The target is a U-box domain-containing protein from Oryza.

Target sequence: MCPVTKGDLRVDDLIPNHALRCIIQAWCVANHCRGVERIPTPRVPVTLAQAGEVLGLGEVEAAARAGDAARCGAAVREVGRLARESDRDRWCLASSGAASALAAAVASFAAVSDSSASSVLLNDVQASLVLVMPLDEKAIMAIGSSTASVALLANVAKHDDLQRRLQAVVIIREIVVLSSCC

Starting minibinder sequence: MSLLEFLSKEEKKKFLKEQVEEIKEELLEVLEKLEKEASSSPEAARKAEKFKIIVELAYDIWESAIKNGDEDDLIVAFHLIDILKTYLKKVSS

Backbone model:
């Protein structure tokens, strides 16, 4: 139960501001995940970007910046889990720049793809990206600017099970059709 | 794509082959144009390389689907037809 909205949470009924709905949702998730009963003063997100950080995009970006593919994959899987299990979390993630953060992560590791860890990361990112589509121009540019990212997507579209092949094809469609980058 | 759902495997292969033939000259023209432009900048070179990767993917899937009639390959093949037809329409306008 989220204390900001006084009991039963009805974000779409009580709060007309999209950004504030996302901020409240991220606070509720953070307090639930961090054991609200154990943390007397949890950090309160005040912007969409901060809400995204709390929902997991901060960890995705930090792991990508560190060059840590395994850590990044774990963070991406957590974002995907939230997006799959809660329509509200998915909506907040999409509004908070999830597509751009996920696309940047793929592009970071695709450029140095020298291991199976990069392929595993791509699988995780594809599954999460589909949940937060359509891709915005920033996300399309992040993936589309990287020849290595496109090559990884093409390989998945060619050699994987149907679900993963279609996820890659949908991302390729966004790159090709919606962008002059390609 | 519900119409394709009612076609036999052989009808799907035939239709796919016809769709590929319809666009292949335009695809090659666009690829050649991009390759000519590739020397003008690193960005133009990356654009040509990326499009080449996508065209090669499409031909590999199309050839496999036409040869074998594998249902998964056929599904992916028709998505790639739609993607590339849409792209060609966009760049020719």
């Amino acid at each position: 139960m989220c204390p900001v909205t006084k009991g039963d949470l009805r974000v779409d009924d009580l709060i007309p501001n999209h950004a504030l709905r996302c901020i409240i949702q991220a606070w509720c998730v953070a307090n639930h995940c961090r054991g609200v009963e154990r943390i007397p003063t949890p950090r309160v997100p005040v912007t969409l970007a901060q809400a995204g950080e709390v929902l997991g995009l901060g960890e995705v970006e930090a792991a990508a910046r560190a060059g840590d593919a395994a850590r990044c994959g774990a963070a991406v899987r957590e974002v995907g889990r939230l997006a799959r299990e809660s329509d509200r979390d998915r909506w907040c993630l999409a509004s908070s720049g999830a597509a751009s953060a996920l696309a940047a992560a793929v592009a970071s590791f695709a450029a140095v793809s020298d291991s199976s860890a990069s392929s595993v990361l791509l699988n995780d990112v594809q599954a999460s990206l589909v949940l937060v589509m359509p891709l915005d121009e920033k996300a399309i540019m992040a993936i589309g600017s990287s020849t290595a990212s496109v090559a990884l997507l093409a390989n998945v579209a060619k050699h994987d099970d149907l679900q993963r092949r279609l996820q890659a094809v949908v991302i390729i469609r966004e790159i090709v059709v919606l962008s002059s980058c390609c | 794509m519900s119409l394709l759902e009612f076609l036999s495997k052989e009808e799907k292969k035939k239709f796919l082959k016809e769709q590929v033939e319809e666009i292949k000259e335009e695809l090659l023209e666009v690829l050649e144009k991009l390759e000519k432009e590739a020397s003008s900048s690193p960005e133009a070179a990356r654009k040509a390389e990326k499009f080449k990767i996508i065209v090669e993917l499409a031909y590999d899937i199309w050839e496999s689907a036409i040869k074998n009639g594998d249902e998964d390959d056929l599904i992916v093949a028709f998505h790639l037809i739609d993607i590339l037809k849409t792209y060609l329409k966009k760049v020719s306008s």

All structures and binding effects described here are model predictions, and experiments might show otherwise.

## Asp72Thr and Ile83Gln

With Asp72Thr and Ile83Gln in the binder's fourth helix, predicted affinity falls far below that of the starting design. Asp72 originally rests against target Leu162, and Ile83 against target Arg173 and Val176. A polar glutamine may suit the latter site poorly, but the variant cannot be placed reliably on the target, so its contacts are unknown.

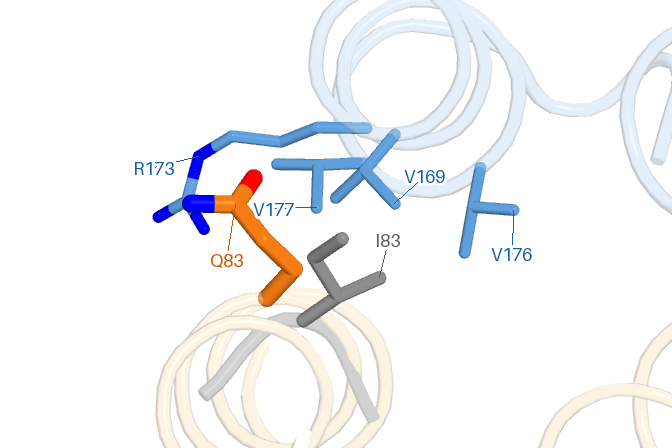
Ile83Gln, overlaid on the earlier pose, with the old side chain gray, the new one orange, and target Val169, Arg173, Val176 and Val177 blue. Dashes in these pictures mark polar contacts in a single prediction; the text counts only contacts that most of the models share.

## Glu49Gln and Asp73Ala

The predicted effect of Glu49Gln and Asp73Ala on the starting design is negative. In the binder's third helix, Gln49 touches target Thr147 as glutamate did. Ala73, however, gives up a salt bridge to target Arg165 and hardly reaches it, making the missing charge pair the likelier cause.

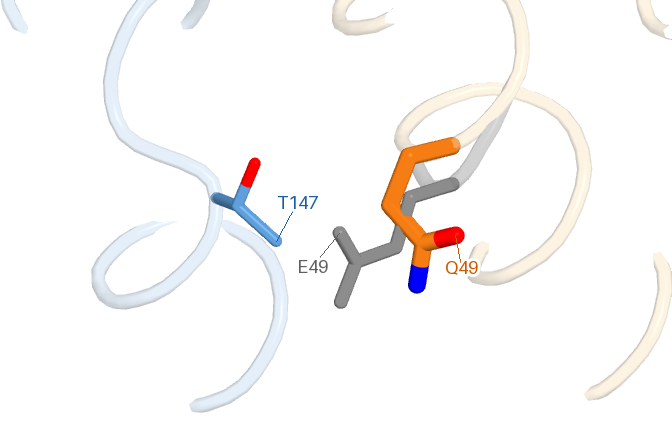
Glu49Gln beside target Thr147.

## Lys50Gln and His79Glu

Lys50Gln and His79Glu together are expected to enhance affinity, and this variant becomes the best design so far. Gln50 keeps lysine's hydrogen bond to the target backbone at Gly144 but loses the one at Cys181, while binder Arg46 gains one at target Ser145. Glu79 trades histidine's packing against target Leu166 and Val169 for a salt bridge to Arg173. Either change could account for the gain.

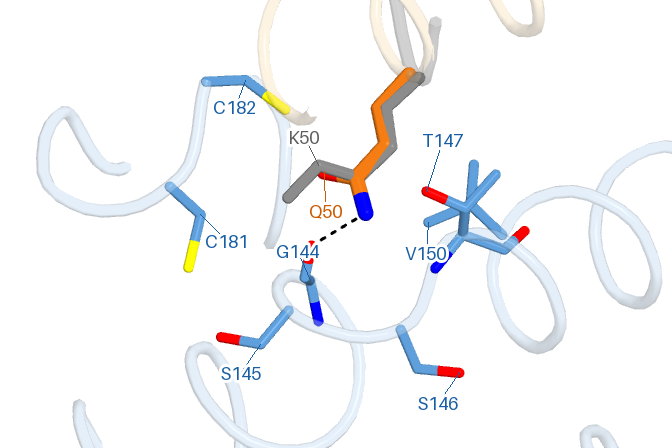
Lys50Gln near target Gly144, Ser145, Thr147, Val150 and Cys181.

## Lys17Glu and Val55Ala

Predicted binding is essentially unchanged by Lys17Glu and Val55Ala, and neither is kept. These positions, in the binder's second and third helices, make no lasting contact with the target before or after, which probably explains their tolerance.

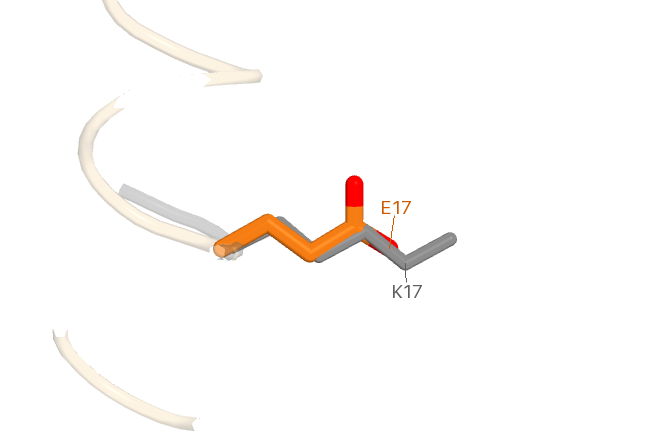
Lys17Glu, with no target residue near enough to show.

## Ile54Trp, Leu57Phe and Ile83Leu

Combining Ile54Trp, Leu57Phe and Ile83Leu leaves predicted affinity about level with the best design so far. Trp54 covers the same target residues as isoleucine: Val150, Ile172 and Val176. Phe57 and Leu83 keep their predecessors' partners, and both also reach target Ile172. Binder residues 46, 49 and 50 each lose a contact, perhaps offsetting the added hydrophobic packing. The changes are not retained.

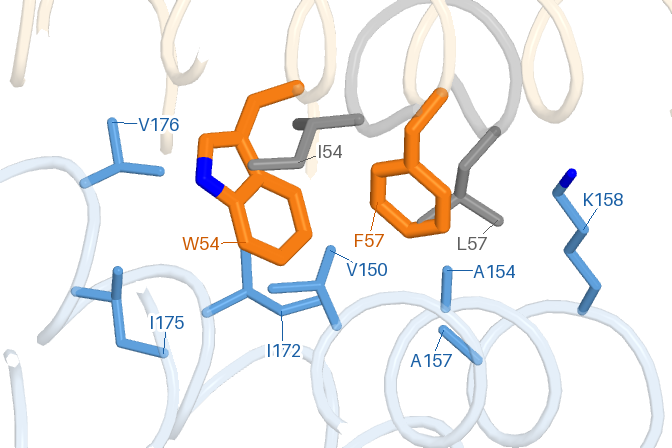
Leu57Phe and Ile54Trp with target Val150, Ala154, Ala157, Lys158, Ile172 and Val176.

## Glu49Gln, Asp82Pro and Lys90Tyr

Glu49Gln, Asp82Pro and Lys90Tyr are expected to reduce affinity. Gln49 still touches target Thr147, but target Arg173 loses its salt bridges to binder positions 79 and 82. Tyr90 lies against target Ser180, giving up lysine's hydrogen bond to the Val177 backbone. Proline, which lacks a backbone amide hydrogen, may also disturb the fourth helix.

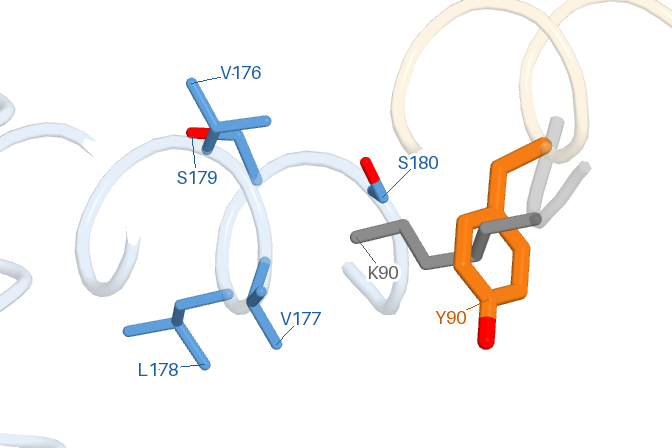
Lys90Tyr beside target Val177, Ser179 and Ser180.

## Arg46Lys, Glu49Lys and Ile75Glu

The predicted effect of Arg46Lys, Glu49Lys and Ile75Glu is neutral, and the variant is set aside. Lys46 preserves the hydrogen bond to the backbone of target Ser145, and Lys49 stays against target Thr147 despite the reversed charge. Glu75 loses target Leu162 but retains Leu166. The survival of most contacts may explain the even result.

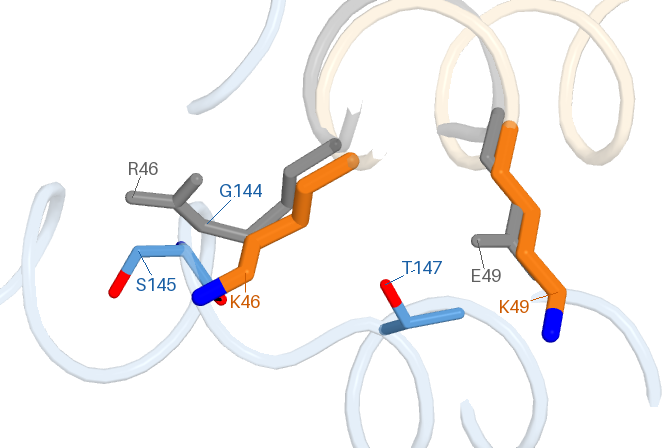
Arg46Lys and Glu49Lys near target Gly144, Ser145 and Thr147.

## Glu49Arg, Gln50Asn and Ile61Phe

Predicted affinity falls with Glu49Arg, Gln50Asn and Ile61Phe. Arg49 adds a hydrogen bond to target Thr147, and Phe61 meets target Lys158 and Arg165, which isoleucine only grazed. Asn50 bonds to the target backbone at Gly144 and Cys181 but no longer packs against Thr147 or Val150. Binder Ile53 and Ile54 also lose target Ala151 and Val150, respectively, so poorer packing here may outweigh the gains.

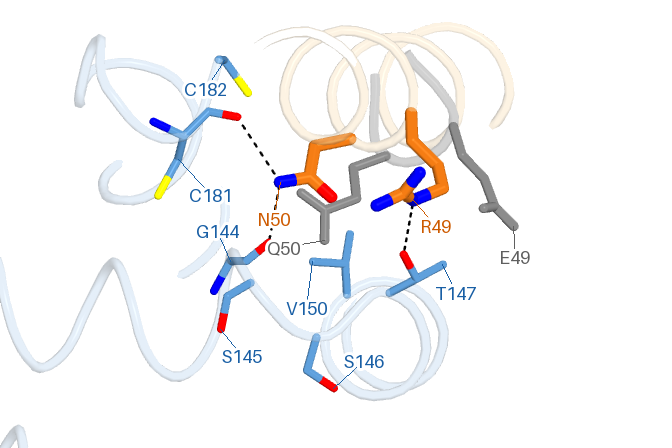
Gln50Asn and Glu49Arg with target Gly144, Thr147, Val150 and Cys181.

## Lys47Arg and Ile83Thr

In the variant carrying Lys47Arg and Ile83Thr, predicted binding is reduced. Arg47 loses lysine's contact with target Cys181. Thr83 forms a hydrogen bond to target Arg173 but no longer reaches Val176, suggesting that a small polar side chain cannot replace isoleucine's hydrophobic surface.

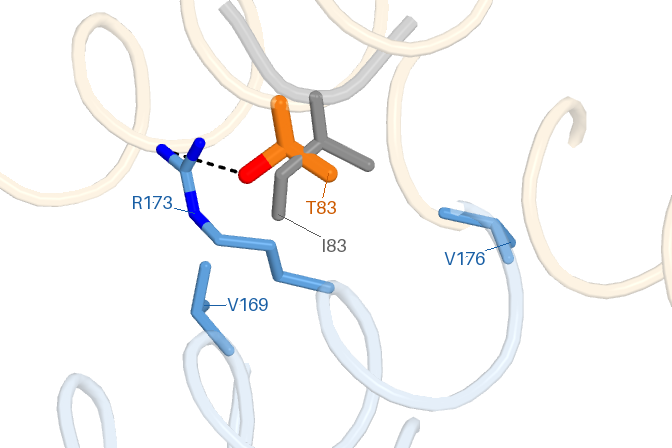
Ile83Thr among target Val169, Arg173 and Val176.

## Ile54Leu and Ile83Glu

Ile54Leu with Ile83Glu has a strongly negative predicted effect. Leu54 retains target Ile172 and Val176 but loses Val150. Glu83 gains a salt bridge to target Arg173 while losing Val176. The new charge pair apparently does not repay the lost packing, and a carboxylate may be costly to desolvate beside these valines.

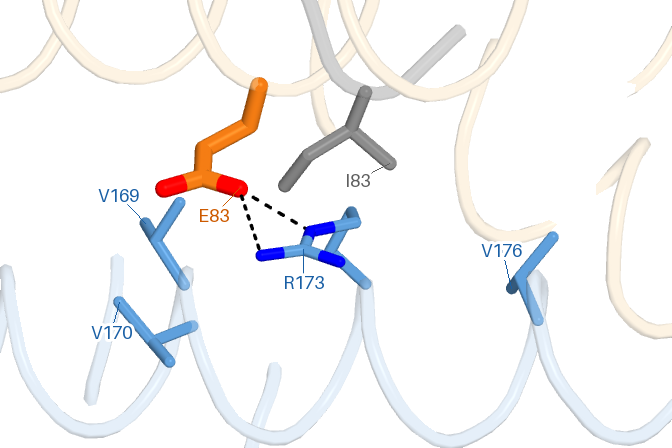
Ile83Glu with target Val169, Val170, Arg173 and Val176.

## Glu49Lys, Leu57Met and Glu79Leu

After Glu49Lys, Leu57Met and Glu79Leu, predicted binding is about the same, so the best design so far stands. Lys49 keeps target Thr147, and flexible Met57 adds target Ile172 to leucine's contacts. Leu79 lies against target Ile23 and Val169, while both salt bridges to target Arg173 disappear. Hydrophobic packing may compensate for them.

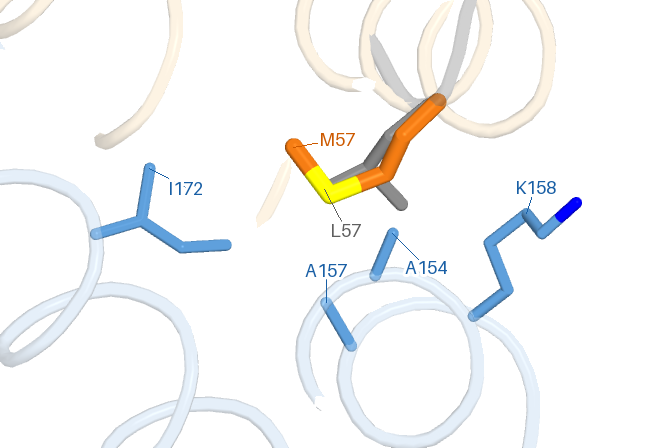
Leu57Met near target Ala154, Ala157, Lys158 and Ile172, with the old binder overlaid on the new pose.

## Asp72Asn, Asp73Ser and Val76Tyr

Asp72Asn, Asp73Ser and Val76Tyr are expected to reduce affinity greatly. Beforehand, Asp72 touches target Leu162, while Asp73 and Val76 engage target Arg165 through charge and packing. No dependable binding arrangement emerges for the variant. Removing two negative charges and adding a bulky ring near that arginine is a plausible but unconfirmed cause.

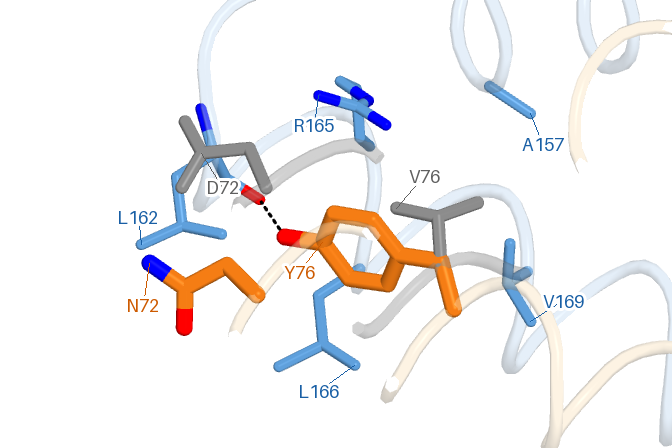
Val76Tyr and Asp72Asn with target Leu162, Arg165, Leu166 and Val169.

## Glu49Phe and Ile53Glu

Predicted affinity holds roughly steady with Glu49Phe and Ile53Glu, which are not carried forward. Phe49 maintains the contact with target Thr147, and Glu53 keeps target Val150 but loses Ala151. New hydrogen bonds from binder Lys47 and Gln50 to target Cys182 and Ser179 may balance contacts lost at target Ser145 and Val150.

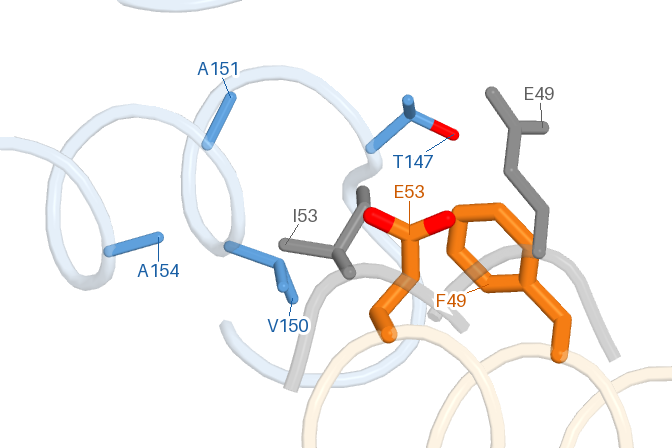
Ile53Glu and Glu49Phe beside target Thr147, Val150, Ala151 and Ala154.

## Asp73Tyr and Tyr87Val

Predicted binding is sharply reduced by Asp73Tyr and Tyr87Val. Tyr73 lies against target Arg165 but cannot replace the salt bridge. Val87 retains target Val176, yet has no hydroxyl to bond to the Cys182 backbone. Both losses may matter, and the first echoes the other variants lacking Asp73.

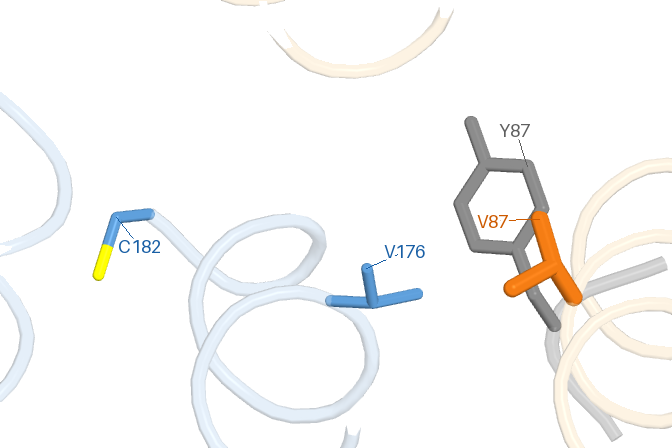
Tyr87Val near target Val176 and Cys182.

## Glu43Lys and Asp82Asn

Glu43Lys and Asp82Asn have no appreciable predicted effect and are not adopted. Lys43 reaches target Cys182, where glutamate had no stable partner. Asn82 loses its hold on target Arg173, and the bridge from binder Glu79 also goes. These bridges again appear replaceable, possibly helped here by new packing of binder Leu80 and Ile83 against target Val169.

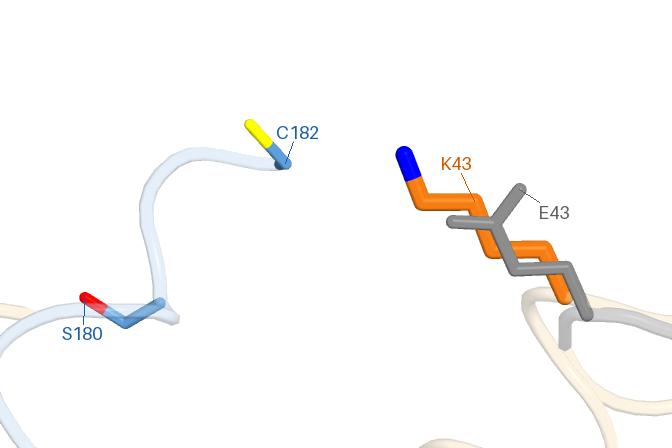
Glu43Lys beside target Ser180 and Cys182.

## Ile53Val, Leu57Gln and Asp60Leu

With Ile53Val, Leu57Gln and Asp60Leu, predicted affinity falls. The shorter Val53 loses target Ala151. Gln57 forms a hydrogen bond to target Lys158 but leaves Ala157, and Leu60 touches that lysine without aspartate's salt bridge. The third helix probably now matches both the nonpolar alanines and the positive charge less well.

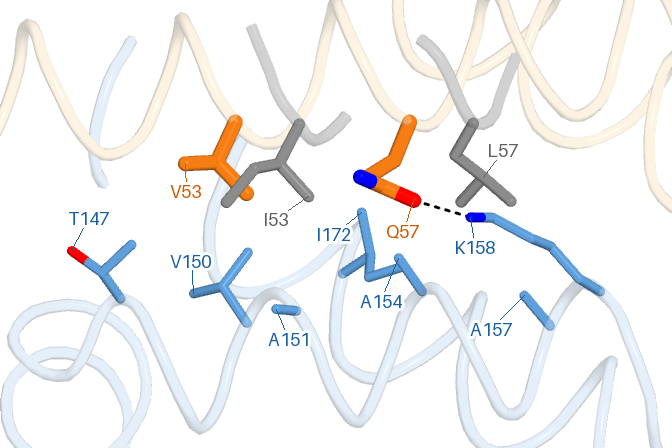
Leu57Gln and Ile53Val with target Val150, Ala151, Ala154, Ala157 and Lys158.

## Lys47Leu, Asp72Tyr and Ile83Trp

The predicted effect of Lys47Leu, Asp72Tyr and Ile83Trp is strongly negative. Leu47 leaves target Cys181 and only brushes Ser179. Tyr72 still meets target Leu162, and Trp83 still meets Arg173 and Val176. However, binder Ile53 and Ile54 lose target Val150, and binder Asp82 loses its salt bridge. The large rings may disturb the fit, though the contacts do not clearly explain so large a drop.

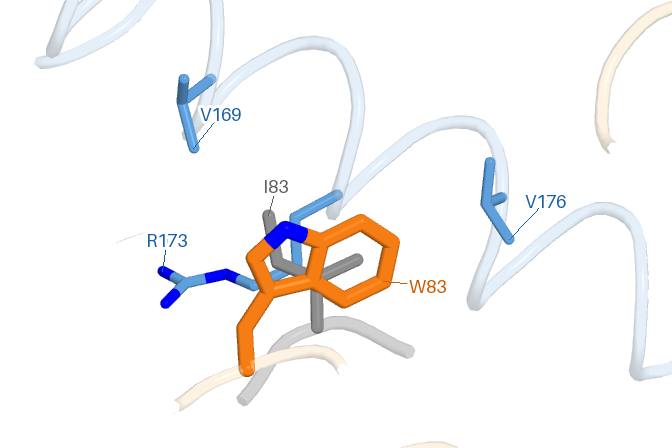
Ile83Trp among target Val169, Arg173 and Val176.

## Gln50Asn, Leu57Met and Trp62Ala

Predicted affinity rises with Gln50Asn, Leu57Met and Trp62Ala, and all three are kept. Asn50 holds the backbone of target Gly144, adds a hydrogen bond to Thr147 and, unlike in the earlier asparagine variant, stays against Val150. Met57 keeps leucine's partners, and position 62 has no persistent target contact in either form. Binder Ile61 and Leu80 gain packing against target Ala157 and Val169. Asn50 and Met57 have each appeared without a gain, so the benefit may depend on the combination or on Ala62.

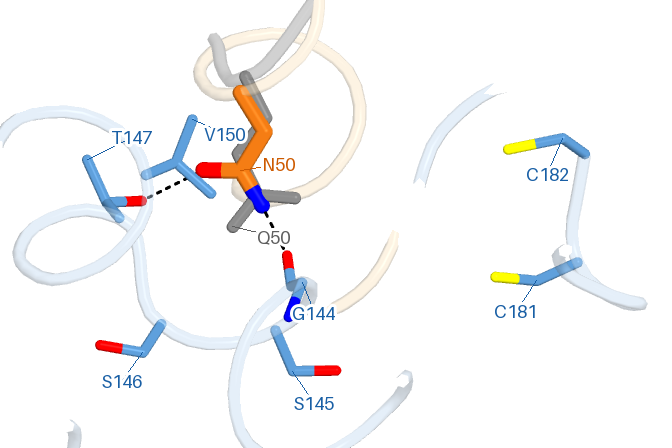
Gln50Asn near target Gly144, Ser145, Thr147 and Val150.

## What the target favors

The last variant is the best overall, with predicted binding greatly improved over the start. Its net changes are Lys50Asn, Leu57Met, Trp62Ala and His79Glu.

Final sequence: MSLLEFLSKEEKKKFLKEQVEEIKEELLEVLEKLEKEASSSPEAARKAENFKIIVEMAYDIAESAIKNGDEDDLIVAFELIDILKTYLKKVSS

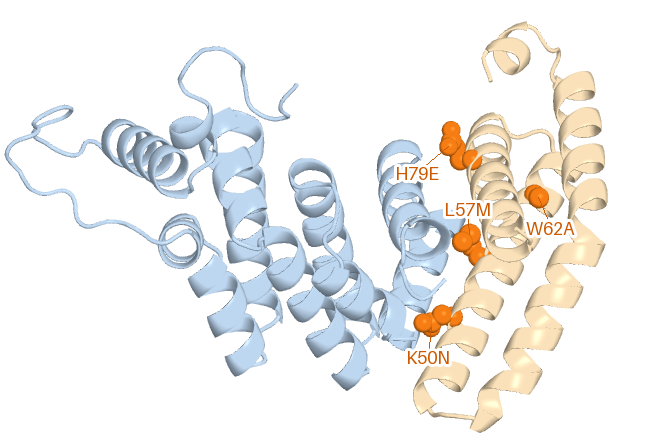
The final complex, with the target pale blue, the binder pale orange, and side chains that differ from the start as orange spheres.

Because every variant combines changes, preferences at single positions are inferences. On the binder's third helix, the predictions favor hydrophobic side chains at 54 and 57, covering target Val150, Ala154, Ala157, Ile172 and Val176, with room for aromatic rings. Flanking them are an amide at 50, best when it both bonds to target Gly144 and packs against Val150, and Asp60 opposite target Lys158.

On the fourth helix, they favor Asp73 paired with target Arg165, and isoleucine or leucine at 83 against target Arg173 and Val176. Binder Asp72, Val76, Tyr87 and Lys90 seem worth keeping, although their separate roles are unresolved. The acids at 79 and 82 pair with target Arg173 but appear replaceable, and position 49 accepts varied chemistry.

The predictions argue against removing the charge at 73, placing a polar or very bulky residue at 83, introducing proline into the fourth helix, or gaining a polar contact at the expense of hydrophobic packing at 57 or 83.